The target is FliJ, a flagellar protein from Micrococcales. The site lies mainly along two helical stretches, one rich in alanine and the other carrying several charged side chains.

Target sequence: MQRLFPLAGLLRLRHLEQDRAAGELAEAHHRSRMLEDRRARTREQLHGSLGNPTNVRGLNALAAARASSRSMLADLDALGRTHATALASAQAAFATARAASIALEKLEVRHTEAVRAEDLREEQAVLDEISATRWHRDRTESETEGRDA

The starting design is a 74-residue minibinder: ESEREIMLEVIETMRKALEIFKDNPDHKDIVDDALSKANKMEKLVKTSKNPDGLIPHFAKFIEEMVEAVRELQS

The binder's first and third helices lie against the target. Each variant is compared with the reference, the best design up to that point. All structures and outcomes are computed predictions, untested by experiment.

## Variant 1: Q73N

If Q73N is introduced, predicted binding weakens. Gln73, on the binder's third helix, rests against target Ala93. The shorter Asn keeps that contact, adds target Ser89 and hydrogen-bonds to the backbone of Ala90, while binder Phe58 loses target Ala103. The local gains do not explain the decline, and Gln stays.

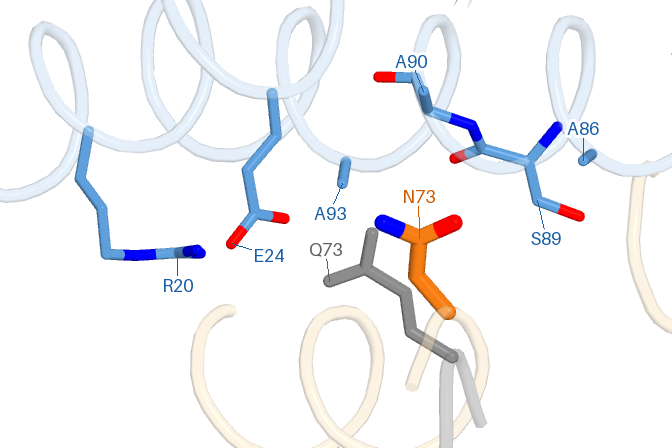
Q73N near target Ser89, Ala90 and Ala93, with the old side chain gray, the new one orange and target residues blue. Here and below, any dashes link polar atoms that lie close in one sampled model; the text counts only contacts that most of the models share.

## Variant 2: E3D

Make E3D, and predicted binding goes down. At the start of the first helix, Asp lies against target Leu107 and Arg110 as Glu does, and adds a salt bridge to Arg110. However, binder Glu9 loses its bridge to target Lys106, Glu1 stops nestling against that lysine, and Phe58 leaves target Ala103. These losses may outweigh the gain, and the mutation is dropped.

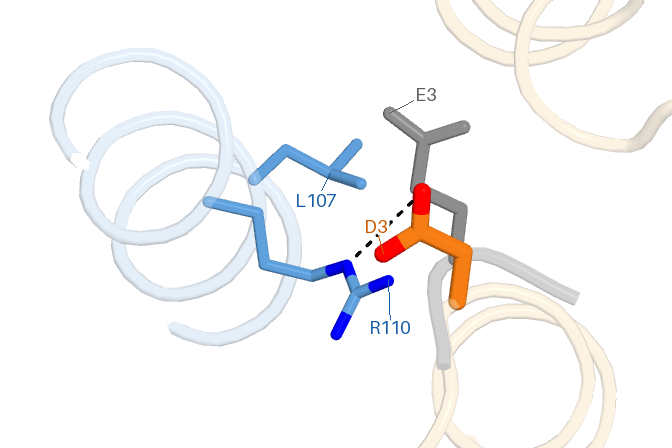
E3D beside target Leu107 and Arg110.

## Variant 3: R70Q

With R70Q, expected binding falls sharply. Arg70, on the third helix, forms a salt bridge with target Glu17, despite the nearby positive charge of target Arg20. With neutral Gln the binder cannot be placed reliably, which suggests that the bridge helps anchor it. Arg stays.

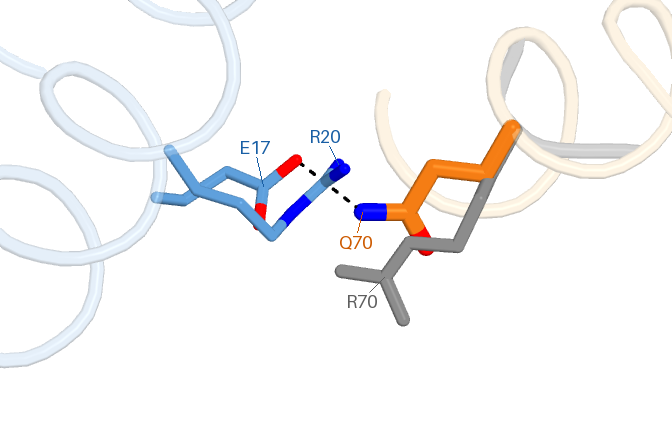
R70Q with target Glu17 and Arg20.

## Variant 4: S2Q

Relative to the reference, S2Q probably binds far worse. Ser2, in the binder's N-terminal loop, only grazes target Arg110, yet the Gln variant has no dependable binding mode. So slight a contact does not explain this. Ser stays.

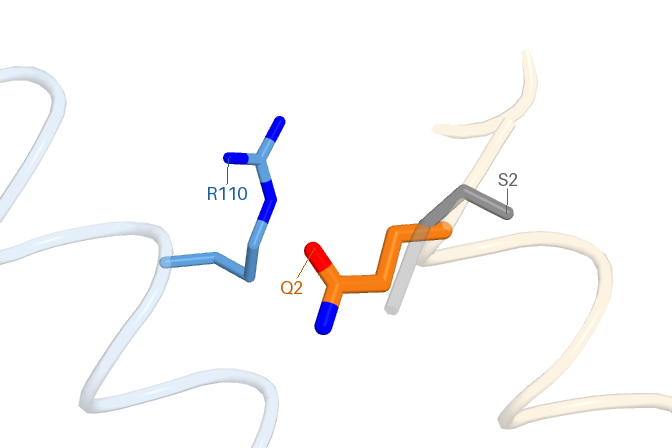
S2Q near target Arg110.

## Variant 5: I62L

The I62L variant looks like a better binder in the model. Ile62, midway along the third helix, touches target Leu104; Leu touches both Leu104 and Ala100. Branching farther from the backbone may let it fill this nonpolar patch better, and Leu also suits a helix. Binder Glu3 gains a salt bridge to target Arg110 as well. This becomes the reference.

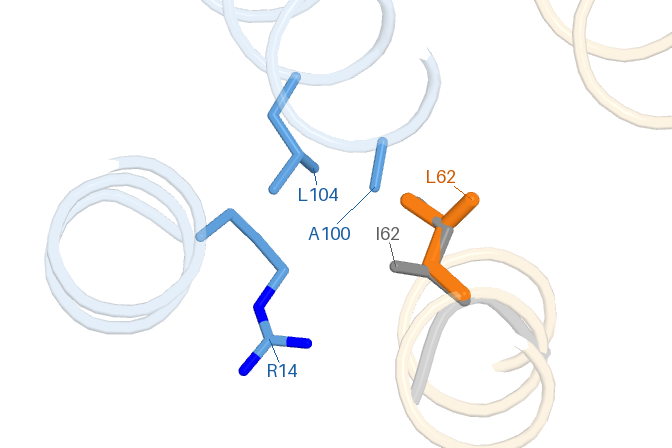
I62L with target Arg14, Ala100 and Leu104.

## Variant 6: E3D and I55L

If E3D and I55L are introduced together, predicted binding improves. Asp3 keeps target Leu107 and the salt bridge to Arg110, though it lies less snugly against that arginine. On the third helix, Leu55 extends the contact with target Leu7 to Pro6. Broader nonpolar cover there is a plausible cause, but I55L is not tested alone, and E3D's earlier result comes from a different background. Both mutations are carried forward.

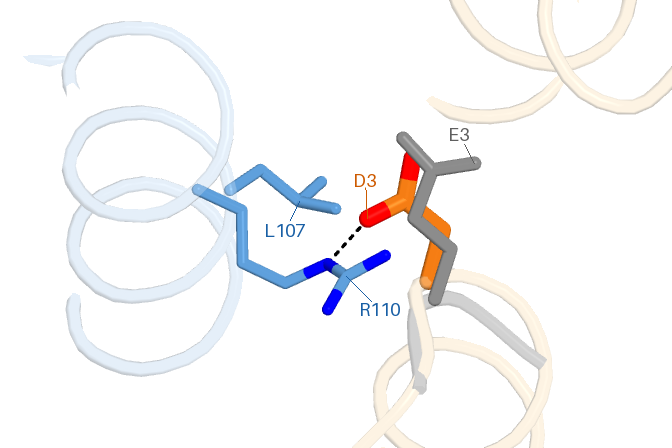
E3D, one of the paired mutations, with target Leu107 and Arg110.

## Variant 7: L55M

Make L55M, and predicted binding stays about where it is. The flexible Met keeps target Leu7 and trades Pro6 for Leu107, apparently an even exchange of nonpolar contacts. The reference keeps Leu.

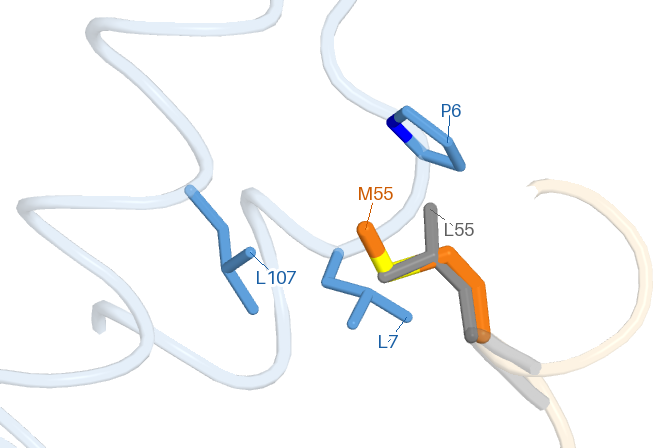
L55M among target Pro6, Leu7 and Leu107.

## Variant 8: E9D

With E9D, expected binding hardly changes. Glu9, on the first helix, forms a salt bridge with target Lys106, whereas the shorter Asp holds no lasting contact. The bridge seems dispensable, perhaps because binder Glu1 also pairs with that lysine. Glu is retained.

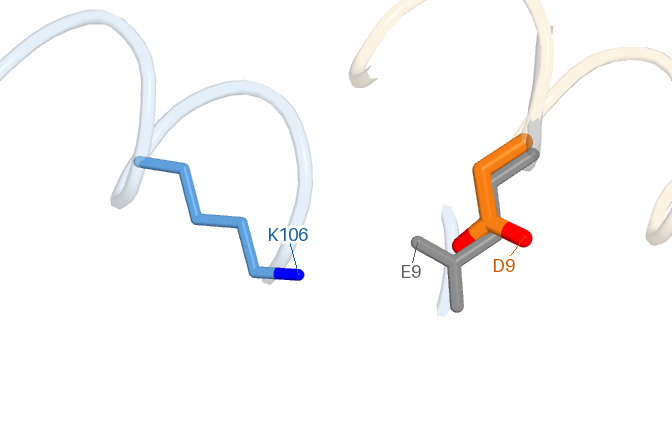
E9D opposite target Lys106.

## Variant 9: F58Y

Relative to the reference, F58Y probably binds far worse. Phe58, on the third helix, lies against target Ala103 and Leu107, and Tyr keeps only Leu107. Binder Ile6 loses Leu107 and Glu9 its salt bridge, though other first-helix contacts form. The added hydroxyl may be hard to fit into this nonpolar spot, shifting the helix alongside. Phe stays.

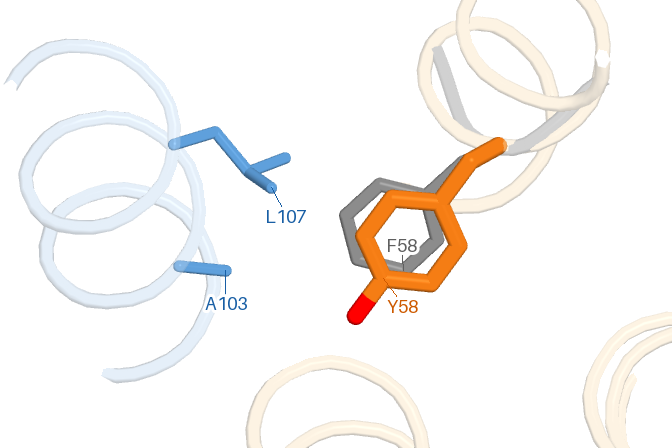
F58Y against target Ala103 and Leu107.

## Variant 10: V10I

The V10I variant looks like a much worse binder in the model. Val10, on the first helix, sits against target Ala103, and with Ile no reliable complex emerges. The helices presumably approach too closely here for an extra carbon. Val stays.

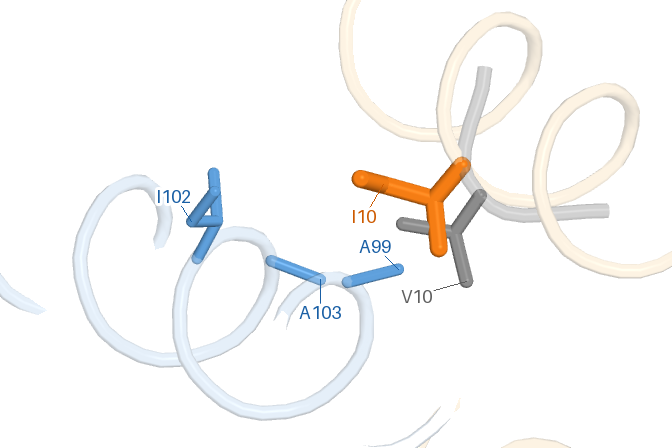
V10I near target Ala99, Ile102 and Ala103.

## Variant 11: E9D and L62P

If E9D and L62P are introduced, predicted binding is severely impaired. The reference has Glu9 paired with target Lys106 and Leu62 against target Ala100 and Leu104; the variant's placement is too uncertain to assign contacts. E9D alone is neutral, so suspicion falls on proline, which lacks a backbone NH and probably distorts the third helix. Neither is kept.

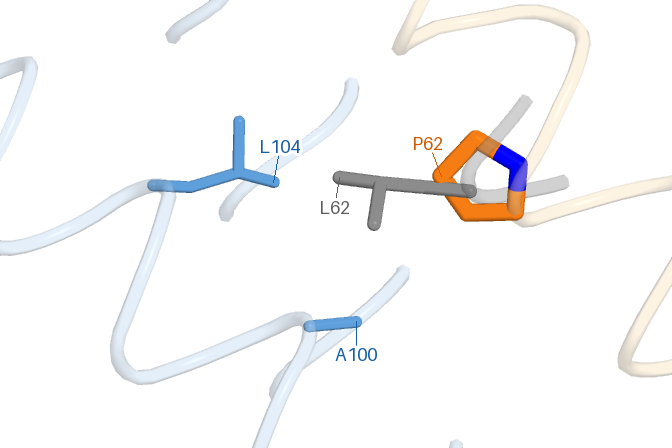
L62P with target Ala100 and Leu104, the variant overlaid on the earlier design's pose.

## Variant 12: E1D and R70W

Make E1D and R70W, and predicted binding drops steeply. Asp1 keeps its backbone hydrogen bond with target Arg110 but loses the salt bridge to Lys106. Trp70 lies across target Arg20, Ala21 and Glu24, giving up the bridge to Glu17, which binder Val66 also leaves. The effects cannot be separated, though the result agrees with R70Q in suggesting that Arg70 matters. Both are dropped.

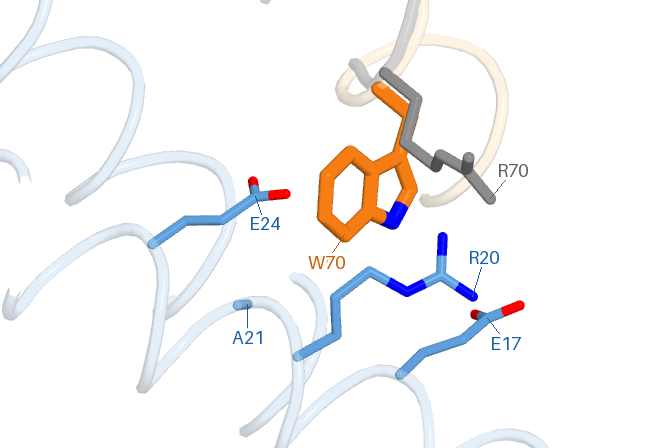
R70W with target Glu17, Arg20, Ala21 and Glu24.

## Variant 13: A17N

With A17N, expected binding goes up. Binder Ala17, on the first helix, touches target Ala92. Asn instead meets target Ala95 and hydrogen-bonds to Thr96, while binder Met14 regains a contact with target Ala100. The threonine offers a polar partner on a largely alanine face, and a small amide seems well suited to it. This becomes the reference.

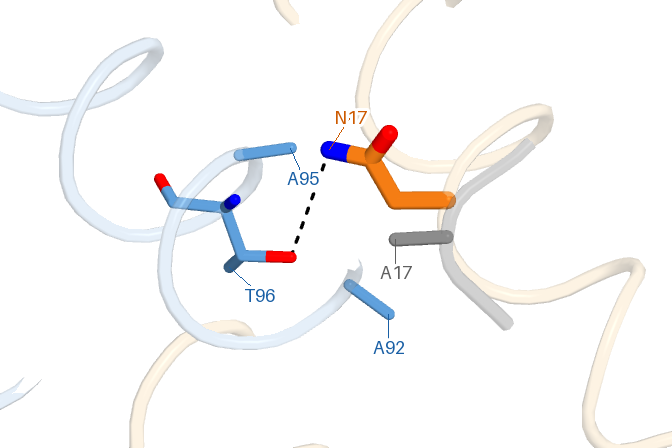
A17N with target Ala92, Ala95 and Thr96.

## Variant 14: E19L

Relative to the reference, E19L probably binds about the same. Neither side chain at this first-helix position engages the target steadily, and binder Ile20 loses target Ala88 at no evident cost. Glu stays.

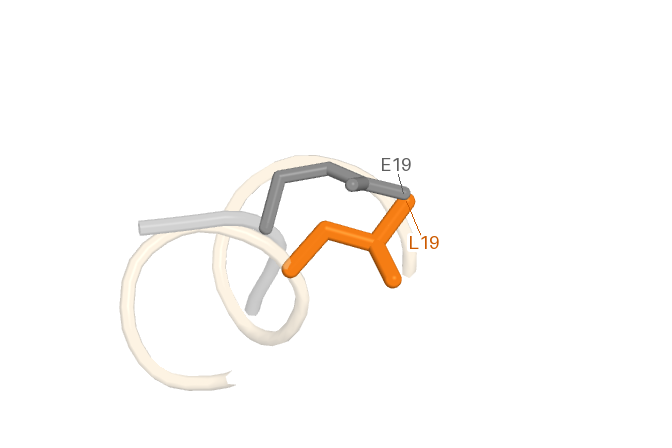
E19L, with no target residue close enough to be drawn.

## Variant 15: T13A and Q73A

The variant with T13A and Q73A looks neither better nor worse in the model. On the first helix, Ala13 only brushes target Ala99, where Thr sits firmly. Gln73 spans target Ser89 and Ala93 in this reference, and Ala keeps just Ser89. Binder Val69 picks up target Ala92, possibly compensating. Neither mutation is kept.

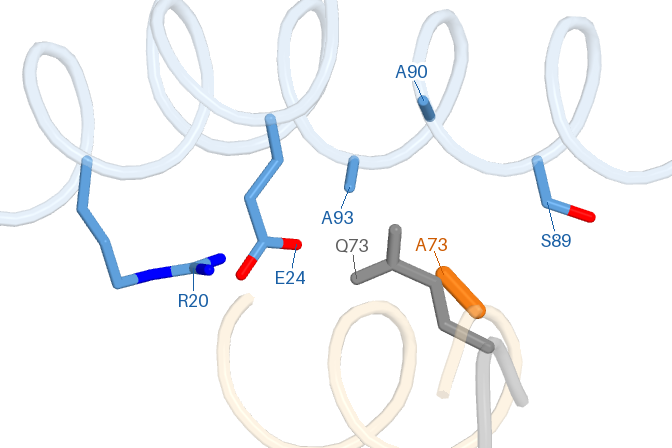
Q73A, one of the paired mutations, near target Ser89, Ala90 and Ala93.

## Variant 16: P56G

If P56G is introduced, predicted binding is essentially unchanged. Neither Pro nor Gly, early in the third helix, makes lasting contact with the target, and any added flexibility seems tolerated. Pro stays.

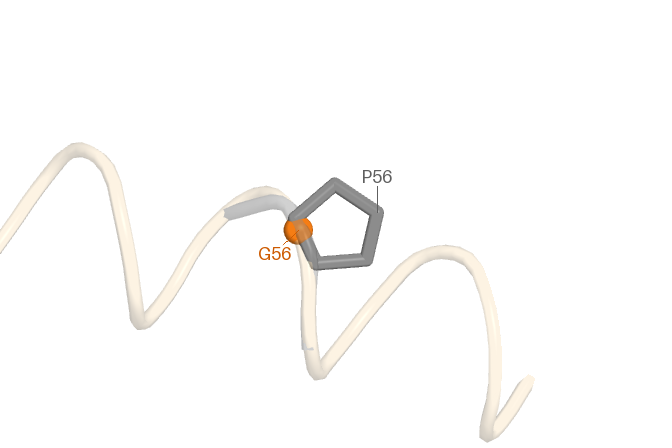
P56G, with no target residue near enough to show.

## Variant 17: F58N

Make F58N, and predicted binding holds roughly steady. Asn loses target Ala103 and only skims Leu107, but binder Leu62 takes up Ala103 and Ile6 reaches target Arg110. The ring is therefore not essential. Neighbours can apparently cover for a smaller residue, so the trouble with Tyr may be bulk more than polarity alone. Phe is retained.

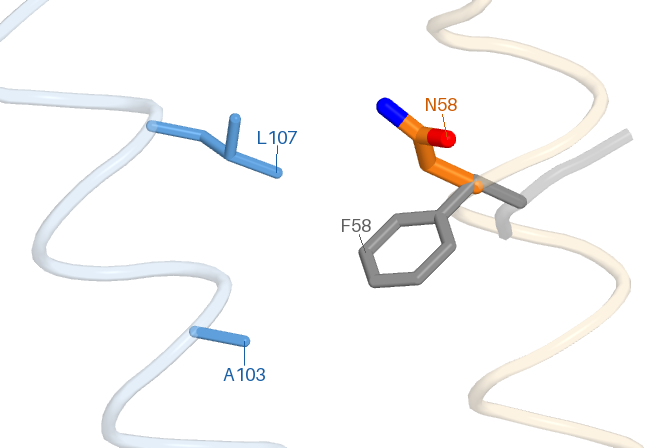
F58N with target Ala103 and Leu107.

## Variant 18: Q73A

With Q73A alone, expected binding stays about the same. Again Ala keeps target Ser89 and gives up Ala93, while binder Val69 gains target Ala92. The amide seems unnecessary, and comparison with the double mutant suggests that T13A is tolerated too. The reference stands.

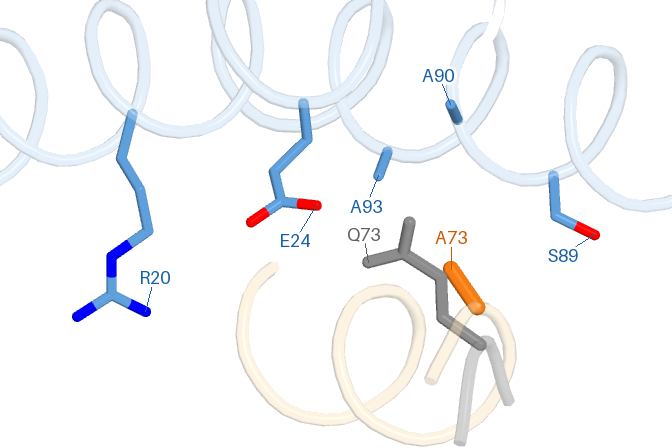
Q73A alone, near target Ser89, Ala90 and Ala93.

## The final design

The best design is variant 13, which carries E3D, A17N, I55L and I62L: ESDREIMLEVIETMRKNLEIFKDNPDHKDIVDDALSKANKMEKLVKTSKNPDGLLPHFAKFLEEMVEAVRELQS

It is predicted to bind far better than the starting design, with a confidently modelled interface.

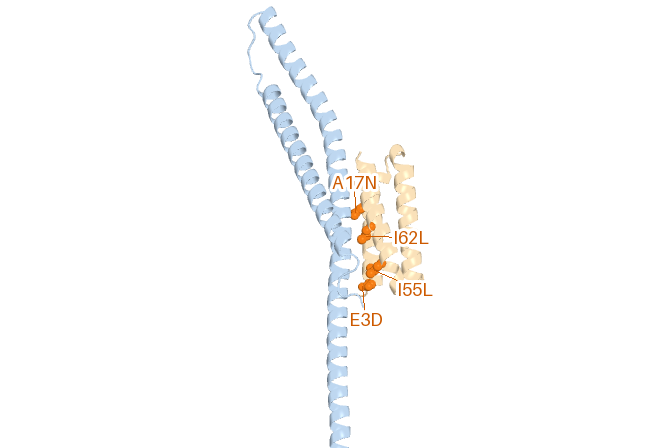
The final complex, with the target pale blue, the binder pale orange and the side chains that differ from the start as orange spheres.

## What this target wants

The predictions favor closely fitted nonpolar side chains along the target's alanine-rich face and neighbouring leucines. Binder Ile6, Val10, Met14, Ile20, Phe21, Leu62 and Val69 form this surface, although only positions 10 and 62 are probed, preferring Val and Leu. Leu or Met suits position 55, by target Leu7.

Among polar contacts, they favor Asn17 facing target Thr96 and Arg70 facing target Glu17. Acidic residues at the binder's N-terminus complement target Lys106 and Arg110, though the Glu9 bridge appears optional. Positions 13, 19 and 56 tolerate the changes tried, position 58 accepts Asn, and position 73 accepts Ala.

The predictions argue against extra bulk at positions 10 and 58, proline at 62 and replacing Arg70. They also disfavor Gln2 and Asn73, for reasons the contacts leave unclear.